# Mutating a minibinder against a Pseudomonadaceae DUF1090 protein

The target was a DUF1090 domain-containing protein from Pseudomonadaceae.

Target sequence: MMPLMSYSNAIDQGVPTMNAKQHLLIAVTLCAMPALASEPLESLCQQKAEEIQRQLEIAEQAQNRGQVAGLTRALQGVQHNCSNEQLLNDAAREVREHTAEVREREAELSEAERSGDAEDVRKRTAKLEEAVEELEASRQALQALEAAQ

Starting binder: SPEEERTEQLARIGLRRLKRALERGEVKSEEDRWFFAADFALRPEPPNQDLFFRRFGRLLRAA

All structures and binding effects described here were predicted by a model, and none was measured in an experiment.

## 1. Pro47Asp

The first design put aspartate in place of the binder's Pro47, a loop residue with no lasting target contact. It was predicted to bind much more weakly than the starting binder, which remained the reference. The model could not place it reliably on the target. Proline restricts the backbone, so it may have held this loop in a useful shape.

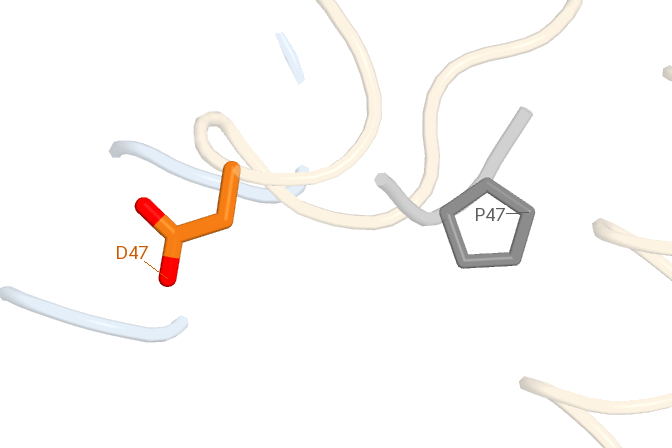
Pro47Asp overlaid on the reference pose, with the old side chain gray and the new one orange; target residues, blue in close-ups, are too distant to appear here. In every panel, a dashed line is a polar contact in that particular model; only those that persist from model to model count as bonds in the text.

## 2. Pro44Met

Pro44, at the end of binder helix 2, only grazed the target's Ala141. Changing it to methionine was predicted to strengthen binding greatly, and this design became the reference. Met44 rested against target Ala137, while elsewhere binder Trp34 reached target Gly66. The longer nonpolar side chain probably covered a surface that proline could not reach, though freeing the backbone may also have helped.

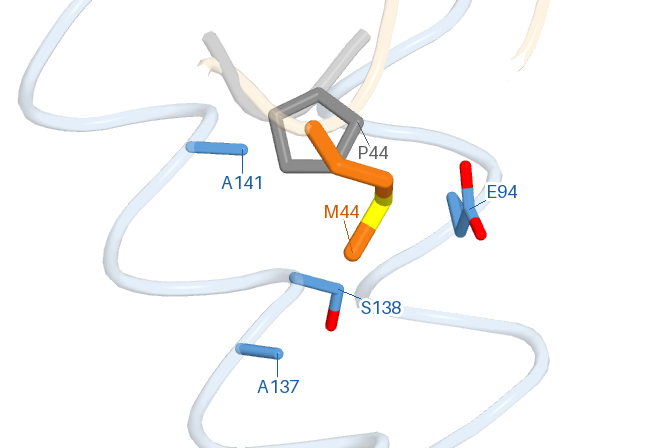
Pro44Met with target Glu94, Ala137, Ser138 and Ala141.

## 3. Phe53Tyr

In binder helix 3, Phe53 lay against the target's Gln55 and Leu71. Tyrosine here came out behind in the prediction. The ring kept those neighbors, but binder Phe35, Leu42 and Met44 lost touch with target Gly70, Val78 and Ala137, respectively. Making room for the hydroxyl may have shifted helix 2.

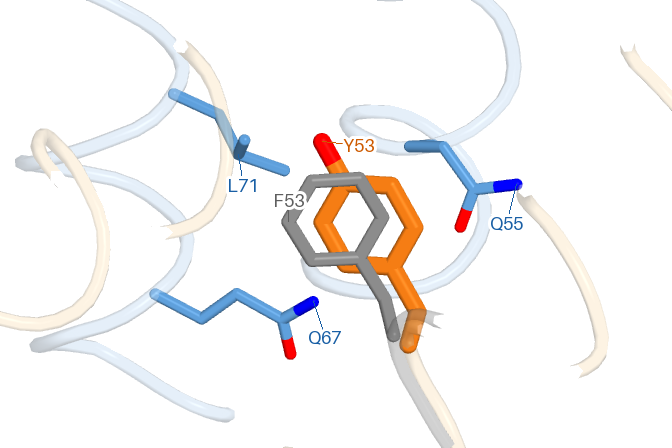
Phe53Tyr beside target Gln55, Gln67 and Leu71.

## 4. Arg17Asn/Phe35Tyr/Leu42Asp

Before these mutations, binder Arg17 formed salt bridges with target Glu94 and Glu134 and a hydrogen bond with His98. Phe35 covered target Gly70, Arg73 and Ala74, and Leu42 sat among target Lys48, Ile52 and Val78.

The combination was predicted to weaken binding sharply and gave no dependable bound structure. A charged aspartate beside the target's nonpolar Ile52 and Val78 was a plausible cause, but it was not tested alone.

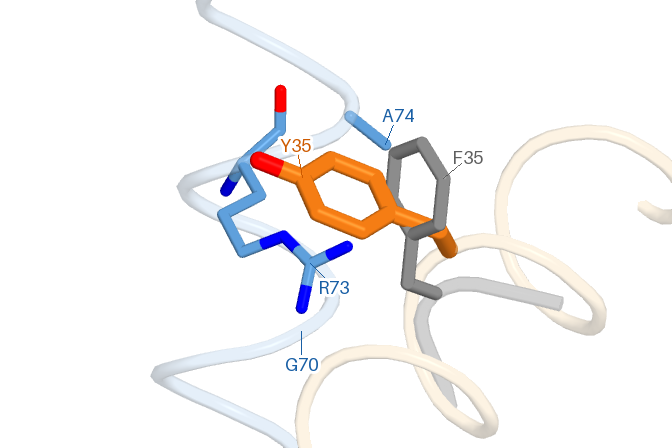
Phe35Tyr overlaid on the reference pose, near target Gly70, Arg73 and Ala74.

## 5. Gln9His/Ile13Arg/Phe35Asn

This design changed Gln9 and Ile13, which met target Glu133 from binder helix 1, and Phe35, the ring over target Gly70 and Ala74. It fell far behind in the prediction, with no clear binding position. Small, polar asparagine may have been a poor substitute for the ring, although either helix 1 mutation could have contributed.

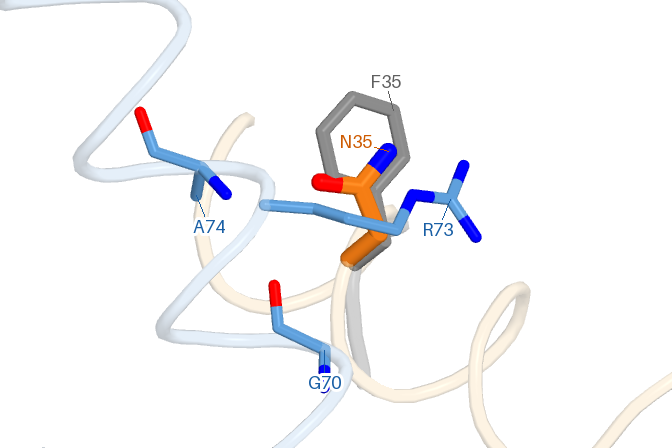
Phe35Asn superimposed on the reference pose, with target Gly70, Arg73 and Ala74.

## 6. Trp34Arg/Glu45Val/Phe53Gln

The binder's Trp34 touched target Gly66 and Gln67, its Glu45 paired with target Lys48 and touched Ala144, and its Phe53 met target Gln55 and Leu71. With all three replaced, the design was predicted to bind much more weakly. Its placement was too uncertain to read contacts from, but giving up aromatic surface and a charge pair together was probably costly.

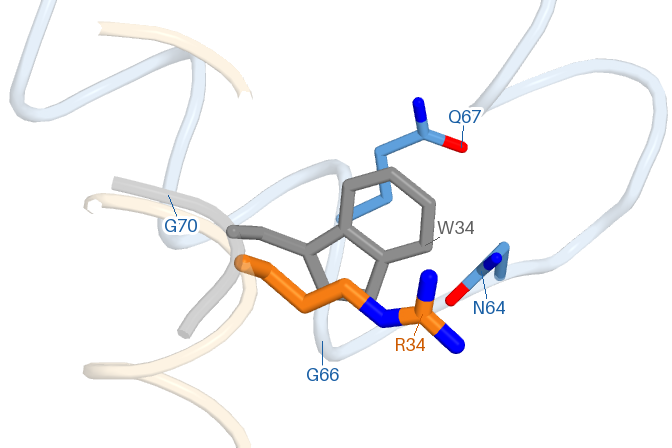
Trp34Arg with target Asn64, Gly66, Gln67 and Gly70.

## 7. Arg6Ser/Ile13Asn/Arg43Met

In the reference, Arg6 hydrogen-bonded to target Gln140, Ile13 leaned on target Glu133, and Arg43 brushed target Glu94 and Ala141. The triple mutation came out far behind in the prediction, and no convincing complex emerged. Losing the nonpolar bulk of Ile13 was one possible reason, inseparable here from the loss of the arginines.

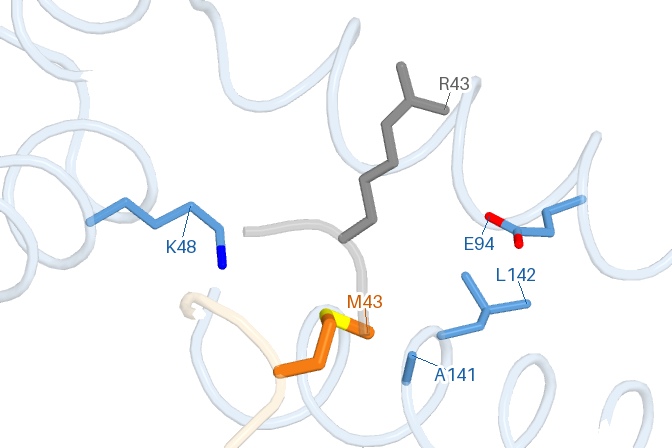
Arg43Met overlaid on the reference pose, among target Lys48, Glu94, Ala141 and Leu142.

## 8. Glu30Ser

Glu30, early in binder helix 2, lay against target Gly66. Shortening it to serine was predicted to weaken binding greatly. Ser30 hardly reached that glycine, and farther away binder Leu42, Met44 and Glu45 lost contacts with target Val78, Ala137 and Lys48, respectively. The local change did not explain so large an effect, though the distant losses suggested that the helix had shifted.

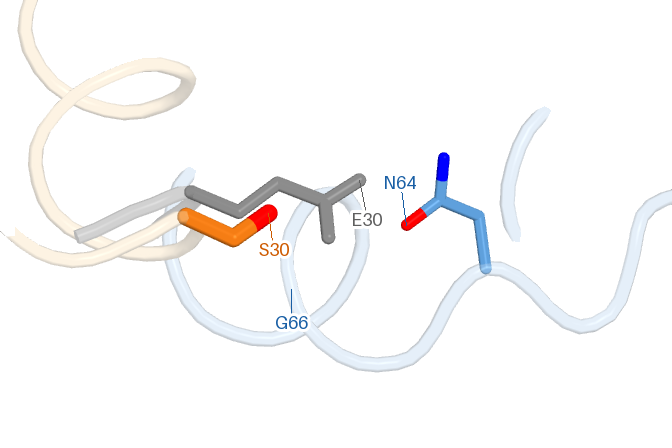
Glu30Ser near target Asn64 and Gly66.

## 9. Arg6Asn/Ile13His/Phe53Leu

These mutations altered the binder residues facing target Gln140 (Arg6), Glu133 (Ile13), and Gln55 and Leu71 (Phe53). The design was predicted to bind far more weakly, and its position on the target was unresolved. A more polar residue at 13 or a smaller one at 53 may have loosened the fit, but neither was isolated.

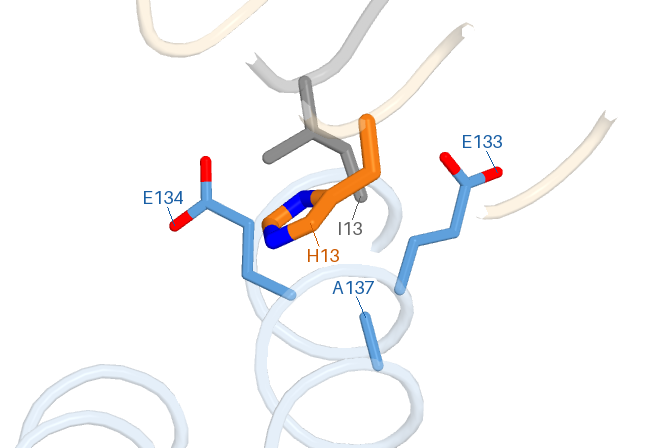
Ile13His with target Glu133, Glu134 and Ala137.

## 10. Asp39Gln/Glu45Gln/Gln49Phe

Binder Asp39, in helix 2, had no persistent target partner. Glu45, in the following loop, formed a salt bridge with target Lys48 and touched Ala144, while Gln49 in helix 3 lay against target Glu51. Mutated together, they came out ahead in the prediction and joined Met44 in the new reference.

Gln45 held target Lys48 through a hydrogen bond and settled against Ala141 and Leu145. Phe49 stayed on target Glu51, and Gln39 just reached target Ala74. Broader packing may have outweighed losses elsewhere, including the salt bridge from binder Arg12 to target Glu133. Shedding negative charge could also have suited this glutamate-rich target. No single mutation could be credited.

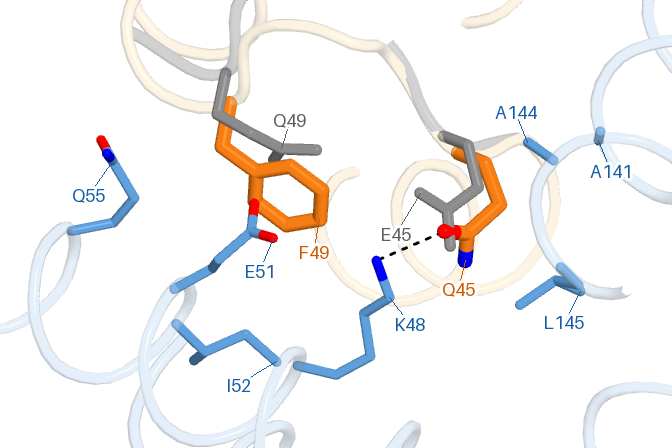
Glu45Gln and Gln49Phe with target residues including Lys48, Glu51, Ala141 and Leu145.

## 11. Asp50Gln

Asp50 in binder helix 3 made a salt bridge with target Arg54 and a hydrogen bond with Gln55. Glutamine left predicted binding about the same and was not kept. It traded those polar links for contact with target Ile58, which may have compensated for them.

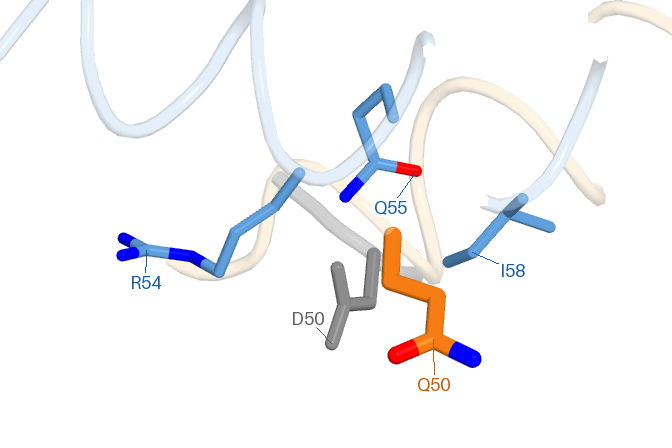
Asp50Gln beside target Arg54, Gln55 and Ile58.

## 12. Phe35Tyr

This mutation added a hydroxyl to the binder ring covering target Gly70, Arg73 and Ala74. The design came out level in the prediction, so the reference stood. Tyr35 kept the same neighbors, suggesting that the flat ring was what mattered over these small glycine and alanine residues. That also made it an unlikely sole cause of the result in design 4.

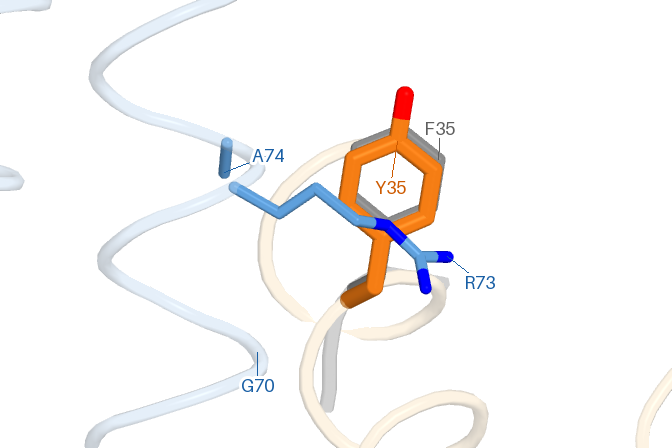
Phe35Tyr against target Gly70, Arg73 and Ala74.

## 13. Arg17Ala/Phe35Tyr/Asp50Gln

The previous two mutations, facing the target around Gly70 and Arg54, were combined with alanine at Arg17, the partner of target Glu94, His98 and Glu134. Predicted binding hardly moved, and the reference stayed. Ala17 made no stable contact, Tyr35 kept its neighbors, and Gln50 again met target Ile58. The arginine's polar network apparently added little overall.

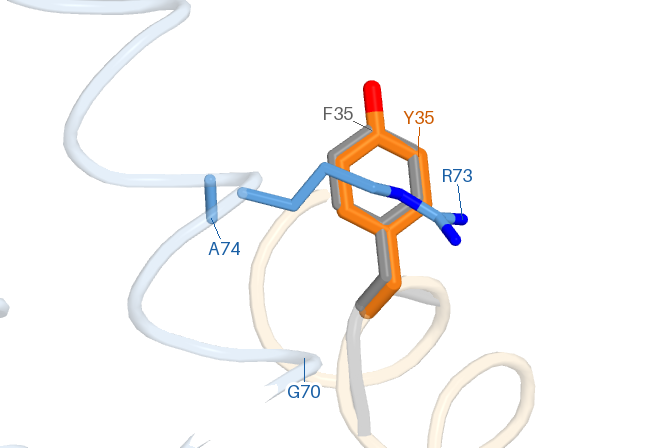
Phe35Tyr within the triple mutant, with target Gly70, Arg73 and Ala74.

## 14. Leu42Tyr

Leu42 in binder helix 2 nestled among target Lys48, Ile52 and Val78. With tyrosine there, the design was predicted to bind more weakly. Tyr42 retained target Lys48 and Val78 and reached Cys82 and Leu87, but left Ile52. Compact, branched leucine probably fitted this patch better than a long ring with a polar tip.

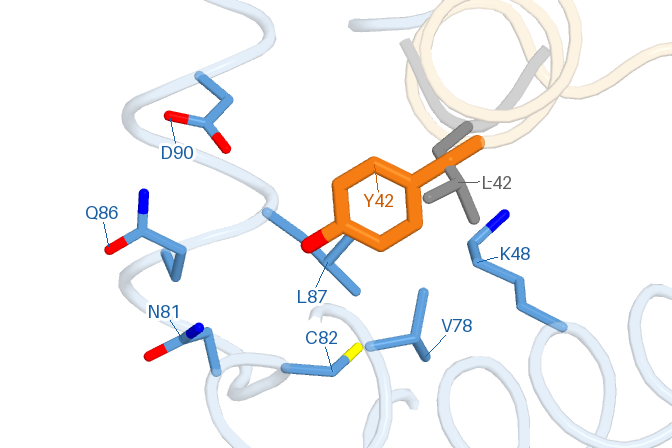
Leu42Tyr with target residues including Lys48, Val78, Cys82 and Leu87.

## 15. Ile13His/Glu31Thr/Met44Thr

In the reference, Ile13 lay across target Glu133 and Glu134, Glu31 touched target Ala69 and paired with Arg73, and Met44 covered target Ala137 and Ser138. Replacing them put the design far behind in the prediction.

His13 kept only target Glu134, Thr31 lost the salt bridge, and Thr44 merely skimmed target Ala141. Threonine thus resembled the original proline at position 44, so shorter reach was a likely contributor, although the other losses could also have mattered.

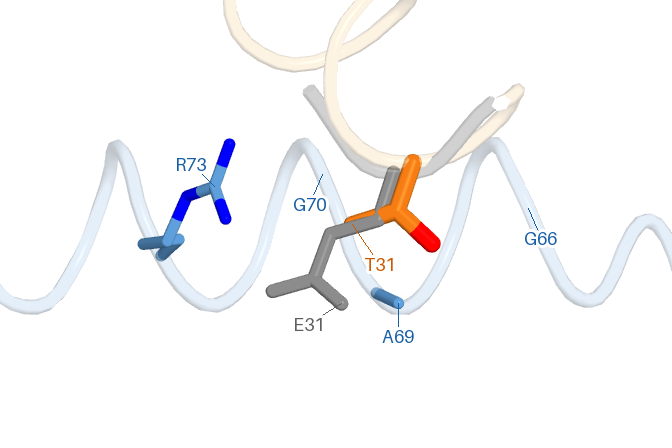
Glu31Thr near target Gly66, Ala69, Gly70 and Arg73.

## 16. Arg17Ala

Here alanine alone replaced the binder arginine that engaged target Glu94, His98 and Glu134. Predicted binding was essentially unchanged, and the mutation was not adopted. Those contacts vanished, while binder Arg43 came to rest on target Glu94. It may have partly filled in, and salt bridges often gain little because charged groups must give up water to form them. In hindsight, this pointed toward Leu42Asp in design 4, though asparagine at 17 was never tested alone.

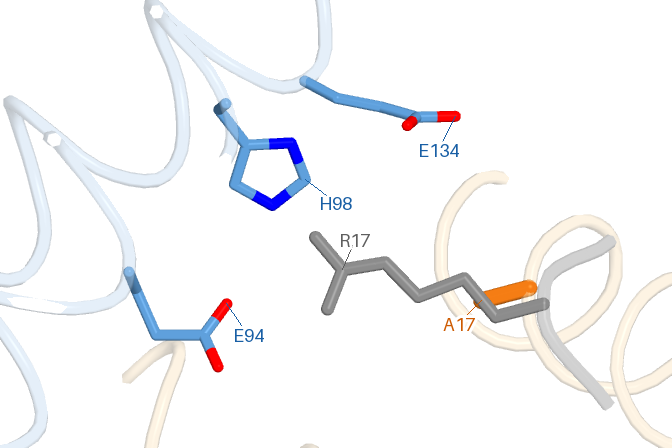
Arg17Ala with target Glu94, His98 and Glu134.

## 17. Asp50Glu

This mutation lengthened the binder's partner for target Arg54 and Gln55 while preserving its charge. The prediction showed no real difference, leaving the reference in place. Like glutamine, Glu50 met target Ile58 instead. The switch therefore seemed to follow side-chain length more than charge.

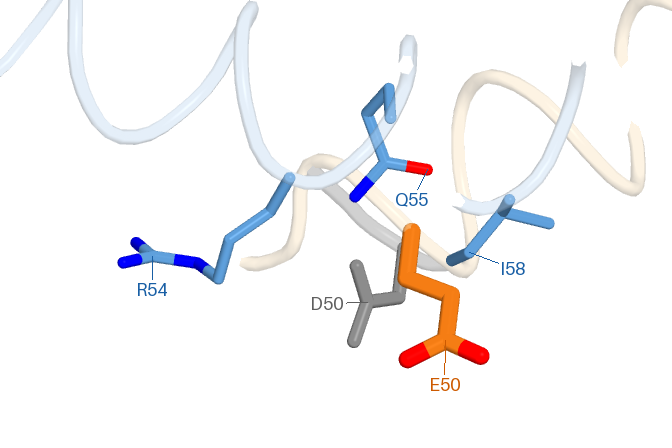
Asp50Glu beside target Arg54, Gln55 and Ile58.

## 18. Glu8Arg/Arg17Ala/Phe35Tyr

A charge reversal at binder Glu8, which had no regular target contact, accompanied mutations at Arg17, facing target Glu94, His98 and Glu134, and Phe35, over target Gly70, Arg73 and Ala74. The design roughly tied in the prediction and was not carried forward. Neither Arg8 nor Ala17 engaged the target, and Tyr35 kept the ring's contacts. Position 8 probably lay too far from the interface to matter much.

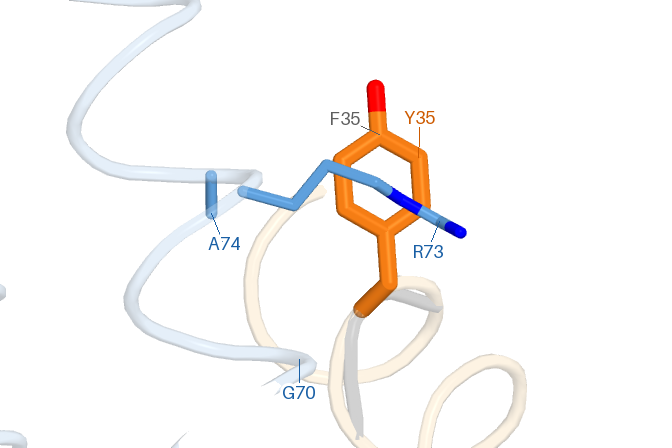
The Phe35Tyr mutation of this design, with target Gly70, Arg73 and Ala74.

## 19. Arg6Val

Arg6, near the start of binder helix 1, rested on target Gln140. The valine design was predicted to bind about as tightly as the reference and did not replace it. Val6 made only glancing contact with that glutamine, and binder Leu42 regained a backbone hydrogen bond to target Lys48. Arg6 thus looked dispensable, hinting that other mutations drove the results of designs 7 and 9.

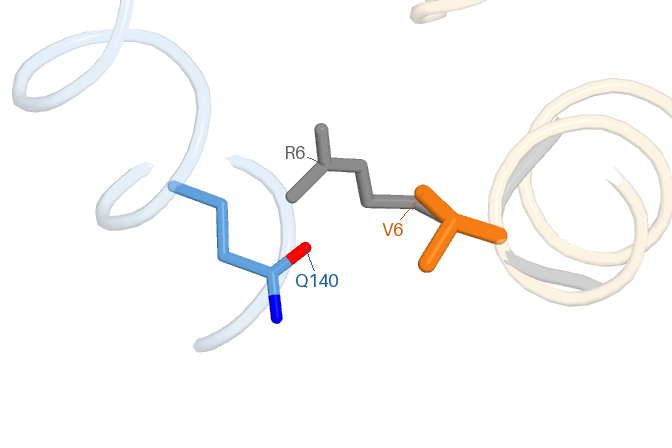
Arg6Val next to target Gln140.

## What the predictions favored

The best design was design 10, carrying Asp39Gln/Pro44Met/Glu45Gln/Gln49Phe. It was predicted to bind much more tightly than the starting binder, with a confidently modelled interface.

Final binder: SPEEERTEQLARIGLRRLKRALERGEVKSEEDRWFFAAQFALRMQPPNFDLFFRRFGRLLRAA

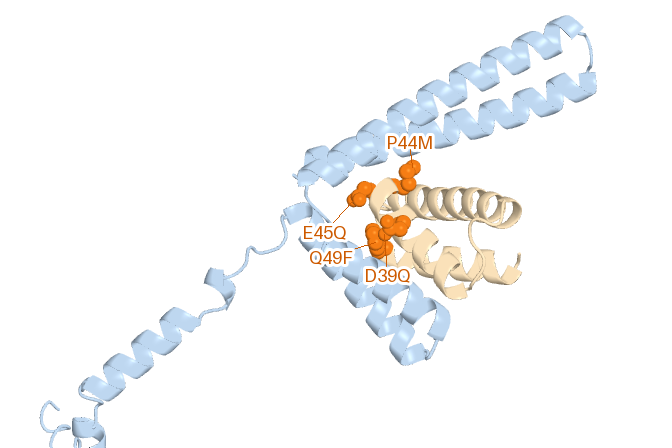
The final complex, with the target pale blue, the binder pale orange and the side chains that differ from the start as orange spheres.

The predictions favored well-fitted nonpolar side chains against the target's helices. The clearest gain came from binder Met44, which reached target Ala137 and Ser138. Leucine suited position 42, beside target Ile52 and Val78, and phenylalanine suited position 53, against target Gln55 and Leu71. Tyrosine was disfavored at both, whereas either ring served at position 35. Glu30 was worth keeping, and Gln39, Gln45 and Phe49 were favored as a set.

Salt bridges were a less reliable guide, since those of binder Arg17 and Asp50 could go at little predicted cost. Binder Arg16 and Arg20 faced the target's acidic stretch from Glu130 to Glu134, and binder Glu31 and Asp32 paired with target Arg73, but none was tested alone.

The predictions argued against aspartate in place of the binder's loop Pro47 and serine in place of Glu30. More tentatively, because the evidence came from combined mutations, they also argued against polar or charged replacements for Ile13, a charge at position 42, a short side chain at 44, and loss of the aromatic rings at 34, 35 and 53.